The target is the PTS system mannose-specific EIIBCA component from the Terrabacteria group.

Target sequence: MYIVGVTSCSTGIAHTYMAAEAIKKAAKKLGYKAKVETQGSIGIENKLSKTDIEGADLIIIATDVSMREPERFQGHKVFNCSTEKFIKNRDQALQEAIEFFS

Starting minibinder sequence: SDDEEDDAADAAAAEAGLGGEAAANNRMLRNVVKRLVKRPLSLPELLDALGAIFEYHPRVSSKLMRRLLTKIKRAAQ

Predicted starting complex, target first:
Amino acid sequence: MYIVGVTSCSTGIAHTYMAAEAIKKAAKKLGYKAKVETQGSIGIENKLSKTDIEGADLIIIATDVSMREPERFQGHKVFNCSTEKFIKNRDQALQEAIEFFS
Amino acid sequence: SDDEEDDAADAAAAEAGLGGEAAANNRMLRNVVKRLVKRPLSLPELLDALGAIFEYHPRVSSKLMRRLLTKIKRAAQ
């Protein structure tokens, strides 16, 4: 299973990075691969390619602000949530995302 | 009483287990701090990062905090 994510937070880059690491850690615990793009004041990091998005089994949008370049996900099913959802309980957040896509 | 004792306790917890929630959180936080210190962050961004980490992880090791503080000092020059 290949999981892709986008994180972005209005409260600062630390929340963005904490949410990104939470997604990756939860995925690794289940033996899944993950790539997480972060968006912040220094720009986009680990940007998801078209191949990444089209090849993903799960797409997680964990953002507290309007995501940059949202048209990349048009026509794709996405799991939307806050950054805090993954920061506070990453394993439950991932299970909810998996169930949403099942 | 000093930061080295806190760092040693964090390392010992990680070595002793295959990942209690506390050990997993400490490893996740270490990765977050590594990303923060490697990015060209402004002083306000670094100060905001310090505050956010302490809010969610008030028992963060002083070693991780020292890495952030070193970056903050350089940004302030």

All structures and outcomes here were computed by prediction, and none was measured in an assay.

## Trial 1: A24Q and R39K

Together, the binder mutations A24Q and R39K had essentially no effect on predicted binding. In helix 2, Q24 added a hydrogen bond to target R90. In the following loop, K39 kept arginine's salt bridge to target E45 and its packing against target Y17 and I42, suggesting that either long, positive side chain could serve. The starting design remained the template, the best design so far and the base for further mutations.

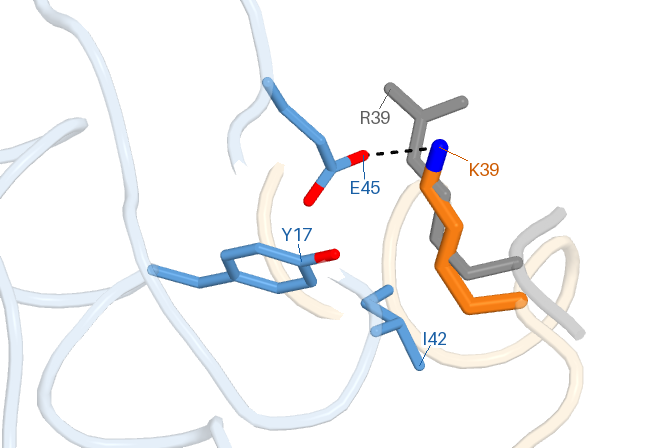
R39K beside target Y17, I42 and E45, with the old side chain gray, the new one orange and target residues blue. Here and below, any dashes link polar atoms that lie close in one sampled model; a bond that most other predictions lack is treated as absent in the text.

## Trial 2: R35W

The R35W variant was predicted to bind about as well as the template, which was retained. In helix 2, tryptophan gave up arginine's salt bridge to target E45 and hydrogen bond to target T38, but removed a positive charge near target K24. It lay against target Y17 and E45, while binder V32, L36 and R39 stopped packing against that tyrosine. Gains and losses may have cancelled.

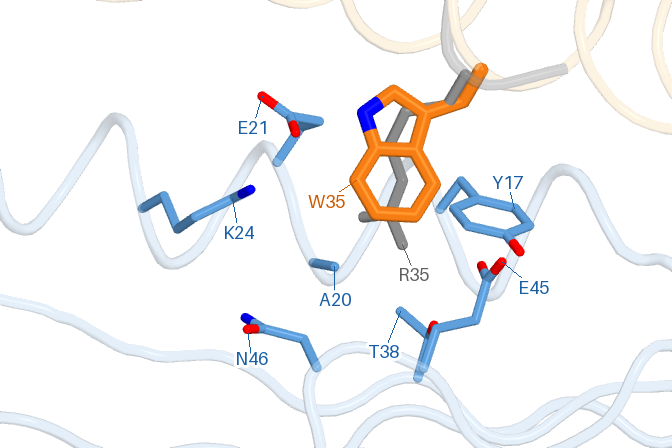
R35W among target Y17, K24, T38 and E45.

## Trial 3: R35Y

The binder was altered by R35Y, and its modelled grip stayed much as it was. Tyrosine rested against target Y17 and E45, replacing the salt bridge to the latter with a hydrogen bond. An aromatic ring again seemed acceptable without offering an advantage, and the template was unchanged.

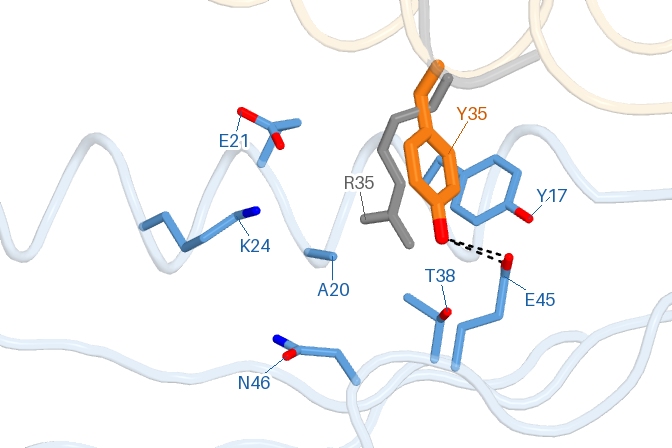
R35Y with target Y17, K24, T38 and E45.

## Trial 4: R35W and R39G

Combining R35W with R39G brought a large decrease in predicted binding, and the pair was dropped. The variant could not be placed reliably on the target. Since R35W alone had been tolerated, the loss pointed to R39G, at least in this combination. Glycine removed the remaining side chain that had formed a salt bridge with target E45, and may also have made the loop too flexible.

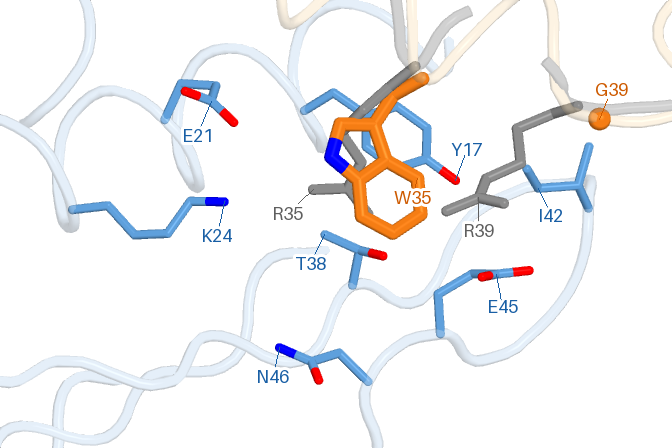
R35W and R39G near target Y17, T38, I42 and E45.

## Trial 5: A24I, R39P and P40I

Set against the template, the variant with A24I, R39P and P40I was far inferior in predicted binding and was discarded. No dependable complex emerged. Binder A24 and P40 had only grazed the target, whereas R39 had supplied charge and packing. Losing that arginine and shifting a rigid proline along the loop were plausible causes, though neither was isolated.

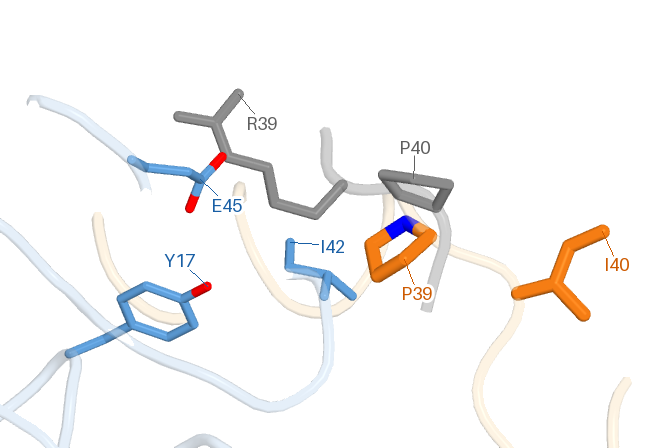
R39P and P40I beside target Y17, I42 and E45.

## Trial 6: L41E and Y56Q

The computed effect of L41E with Y56Q was strongly unfavorable, and neither was kept. The bound arrangement became uncertain, leaving only the old contacts as clues. Binder loop residue L41 had nestled against target I13 and I42, a nonpolar patch ill suited to glutamate. In helix 3, Y56 had spanned target H15, M18, E84, I87 and K88, a surface glutamine would struggle to cover. Either mutation could have been responsible.

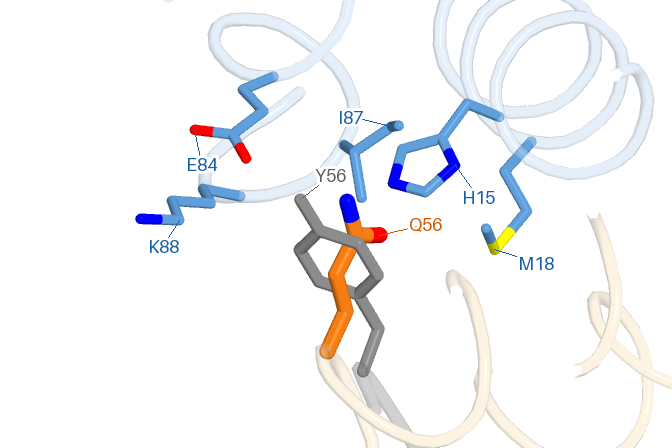
Y56Q, laid onto the earlier design's pose, with target H15, M18, E84, I87 and K88.

## Trial 7: A49V

The A49V variant was predicted to be a far stronger binder and became the template. In helix 3, alanine had just brushed target A14, and valine lightly touched target I13 as well. Elsewhere, binder E21 gained a salt bridge to target K29, and binder M28 settled against target K25 and R90. Binder R27 no longer sat near the like charge of target K25, although binder N25 and N31 lost contacts. With so little direct contact, valine may have helped by adjusting how the helices sat on the target.

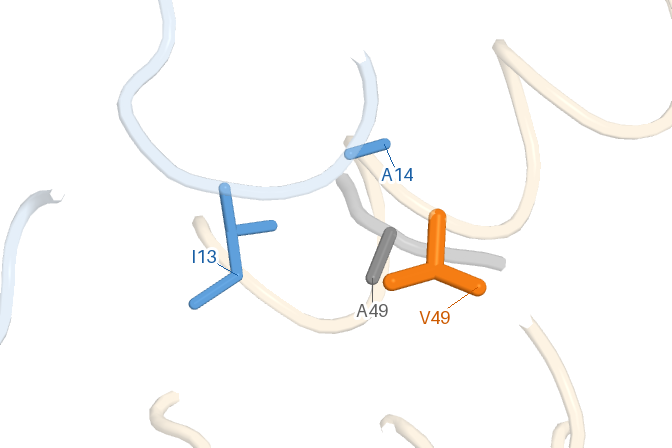
A49V next to target I13 and A14.

## Trial 8: E45N

Altering the binder by E45N left its predicted grip about the same, so the template stood. Like glutamate, asparagine at this helix 3 position leaned on target I13 and hydrogen-bonded to target S41, though it lost the packing against that serine. The negative charge appeared dispensable.

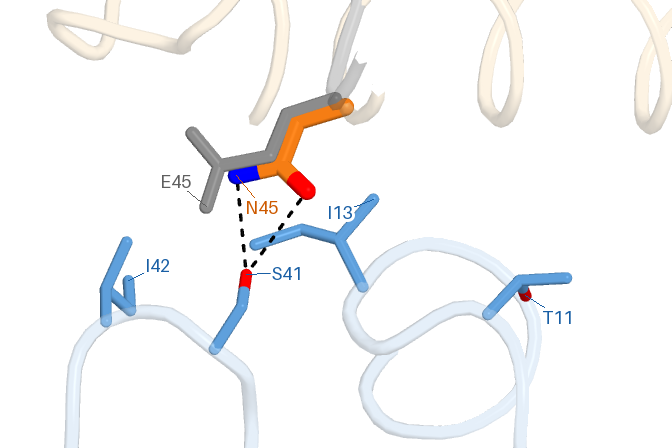
Binder E45N with target T11, I13, S41 and I42.

## Trial 9: E45R and E55P

For E45R with E55P, the computed change in binding was a steep decrease, and both were set aside. Binder R45 still reached target I13 and S41. P55, however, lost glutamate's hydrogen bond to target H15, and its neighbor Y56 lost its hold on that histidine and its packing against target E84. Proline lacks the backbone hydrogen that helices rely on, so distortion of helix 3 was the likelier, though unproven, cause.

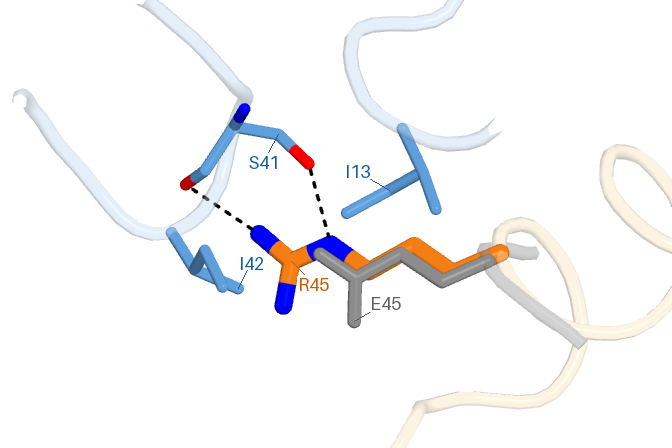
Binder E45R beside target I13, S41 and I42.

## Trial 10: E45N and H57R

Compared with the template, the variant carrying E45N and H57R was superior in predicted binding and replaced it. Binder N45 again met target I13 and S41. Because E45N alone had changed little, the gain appeared to require H57R. Yet neither histidine nor arginine at that loop position consistently touched the target, so the contacts did not explain the result.

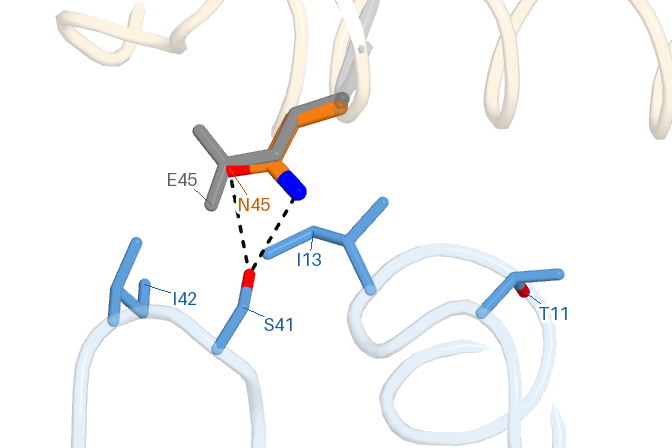
Binder E45N among target T11, I13, S41 and I42.

## Trial 11: A16G, N31Q and P58V

The joint effect of A16G, N31Q and P58V on modelled binding was favorable, and all three entered the template. Neither G16 in helix 1 nor Q31 in helix 2 made lasting contact with the target. Loop residue V58 now grazed target M18, and binder N25 regained its hydrogen bond to target R90. These changes may have contributed, but no single mutation could be credited.

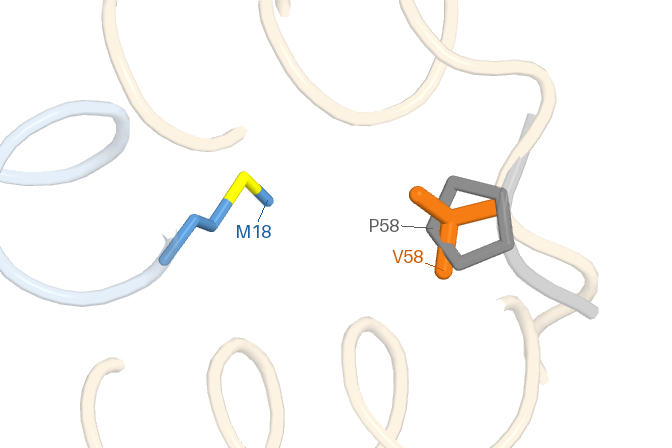
P58V near target M18.

## Trial 12: A24I, V32K and N45A

The variant with A24I, V32K and N45A was predicted to be a far weaker binder and was rejected. Its position on the target was unresolved. In helix 2, V32 had fitted against target Y17, M18 and E21, where a long, charged lysine might be hard to accommodate despite the nearby acid. Alanine at binder position 45 also could not keep the side-chain hydrogen bond to target S41. The individual effects remained unknown.

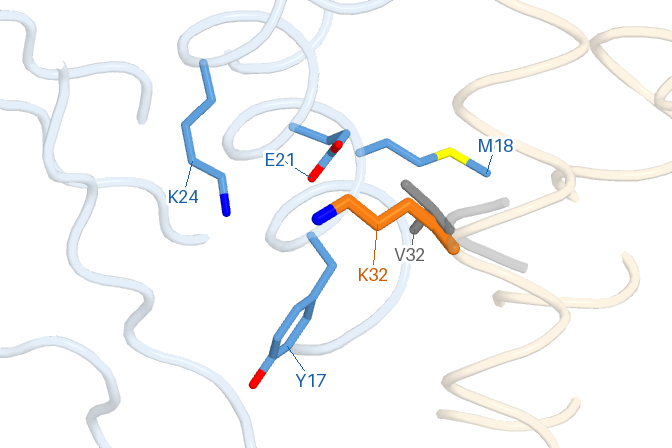
V32K, laid onto the earlier design's pose, with target Y17, M18, E21 and K24.

## Trial 13: D48V

The binder was altered by D48V, which loosened its predicted grip and was not carried forward. In helix 3, aspartate had hydrogen-bonded to target T11 and the backbone of target A14. Valine preserved the packing against that threonine, but its side chain could form no such bonds. Their loss probably outweighed a new contact between binder Y56 and target M18.

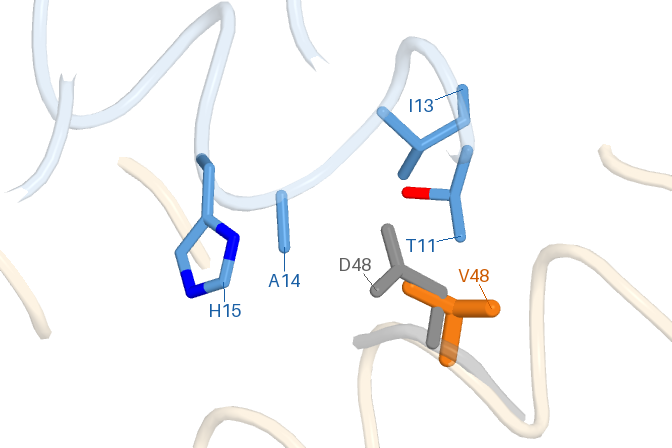
D48V beside target T11, I13, A14 and H15.

## Trial 14: V49Y and Y56W

With V49Y and Y56W, computed binding fell sharply, and the template was kept. No trustworthy bound structure was obtained. Tyrosine may have been too bulky where valine had fitted beside target I13 and A14. Equally, tryptophan may have failed to reproduce the hydrogen bond from binder Y56 to target H15.

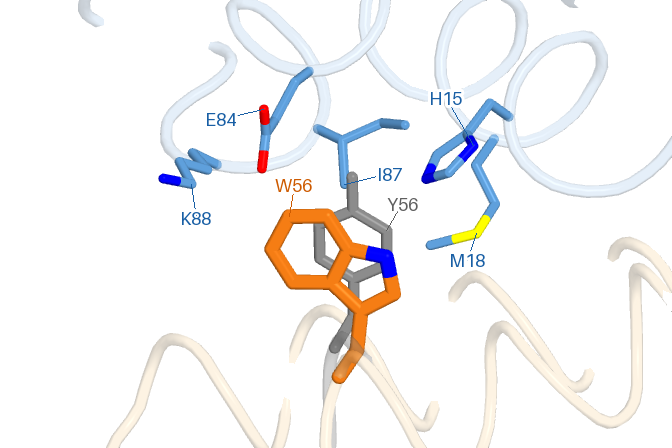
Y56W with target H15, M18, E84, I87 and K88.

## Trial 15: L29E and D48E

Against the template, the variant with L29E and D48E was far inferior in modelled binding and was dropped. In helix 2, L29 had pressed against target M18 and I87, nonpolar residues that glutamate only skimmed. Binder E48 hydrogen-bonded to the backbone of target I13 and A14 but lost target T11. Both the charge at position 29 and the extra length at 48 could have been costly.

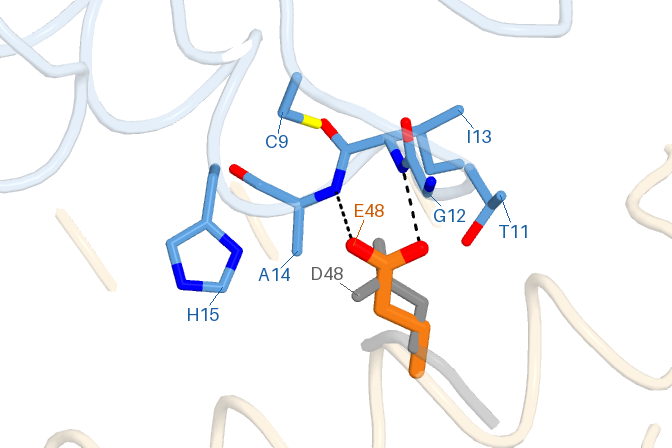
D48E near target T11, I13 and A14.

## Trial 16: E21D, R35A and E55Q

The net effect of binder mutations E21D, R35A and E55Q on predicted binding was negligible, leaving the template in place. In helix 2, D21 formed a salt bridge with target K29 but approached the like charge of target D91. R35A removed a salt bridge to target E21, and binder N25 lost its bond to target R90. Binder Q55 kept the hydrogen bond to target H15 without placing a negative charge beside target E84. These changes may have offset one another.

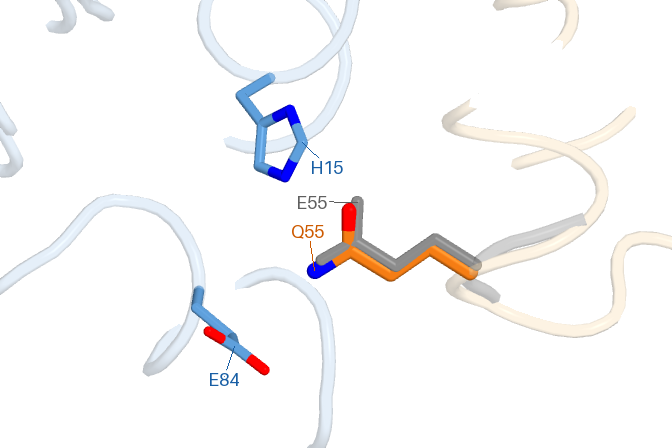
E55Q beside target H15 and E84.

## What the predictions favor

The best design came from trial 11 and carried A16G, N31Q, E45N, A49V, H57R and P58V. It had a confidently modelled interface and was predicted to bind far better than the start.

Final sequence: SDDEEDDAADAAAAEGGLGGEAAANNRMLRQVVKRLVKRPLSLPNLLDVLGAIFEYRVRVSSKLMRRLLTKIKRAAQ

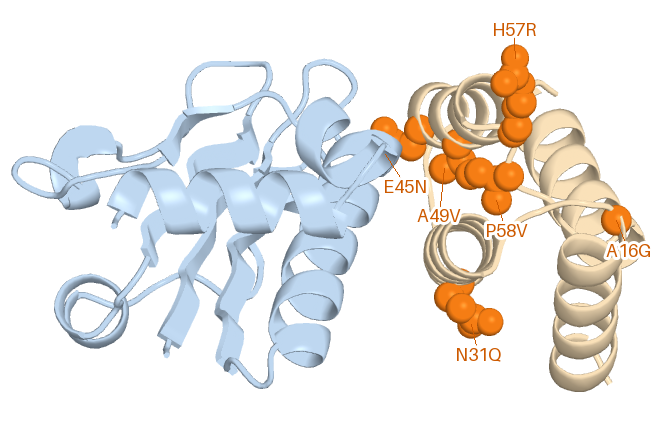
The final complex, with the target pale blue, the binder pale orange and side chains that differ from the start as orange spheres.

The predictions favor a nonpolar face on binder helix 2, with M28, L29, V32 and L36 covering the surface around target Y17 and M18. At its edges, they favor polar N25 toward target R90 and a long, positive residue at binder position 39 toward target E45. Binder position 35 is more permissive.

On helix 3, they favor a compact valine at 49, aspartate at 48 for target T11 and the A14 backbone, and tyrosine at 56 for target H15 and its surroundings. Positions 45 and 55 suit hydrogen-bonding side chains facing target S41 and H15, apparently without needing a charge.

The clearest thing to avoid is losing the hydrogen bonds of binder D48. Combined mutations also argue, less directly, against charges at binder positions 29, 32 and 41, glycine or proline at 39, proline at 55, a large ring at 49 and replacement of Y56.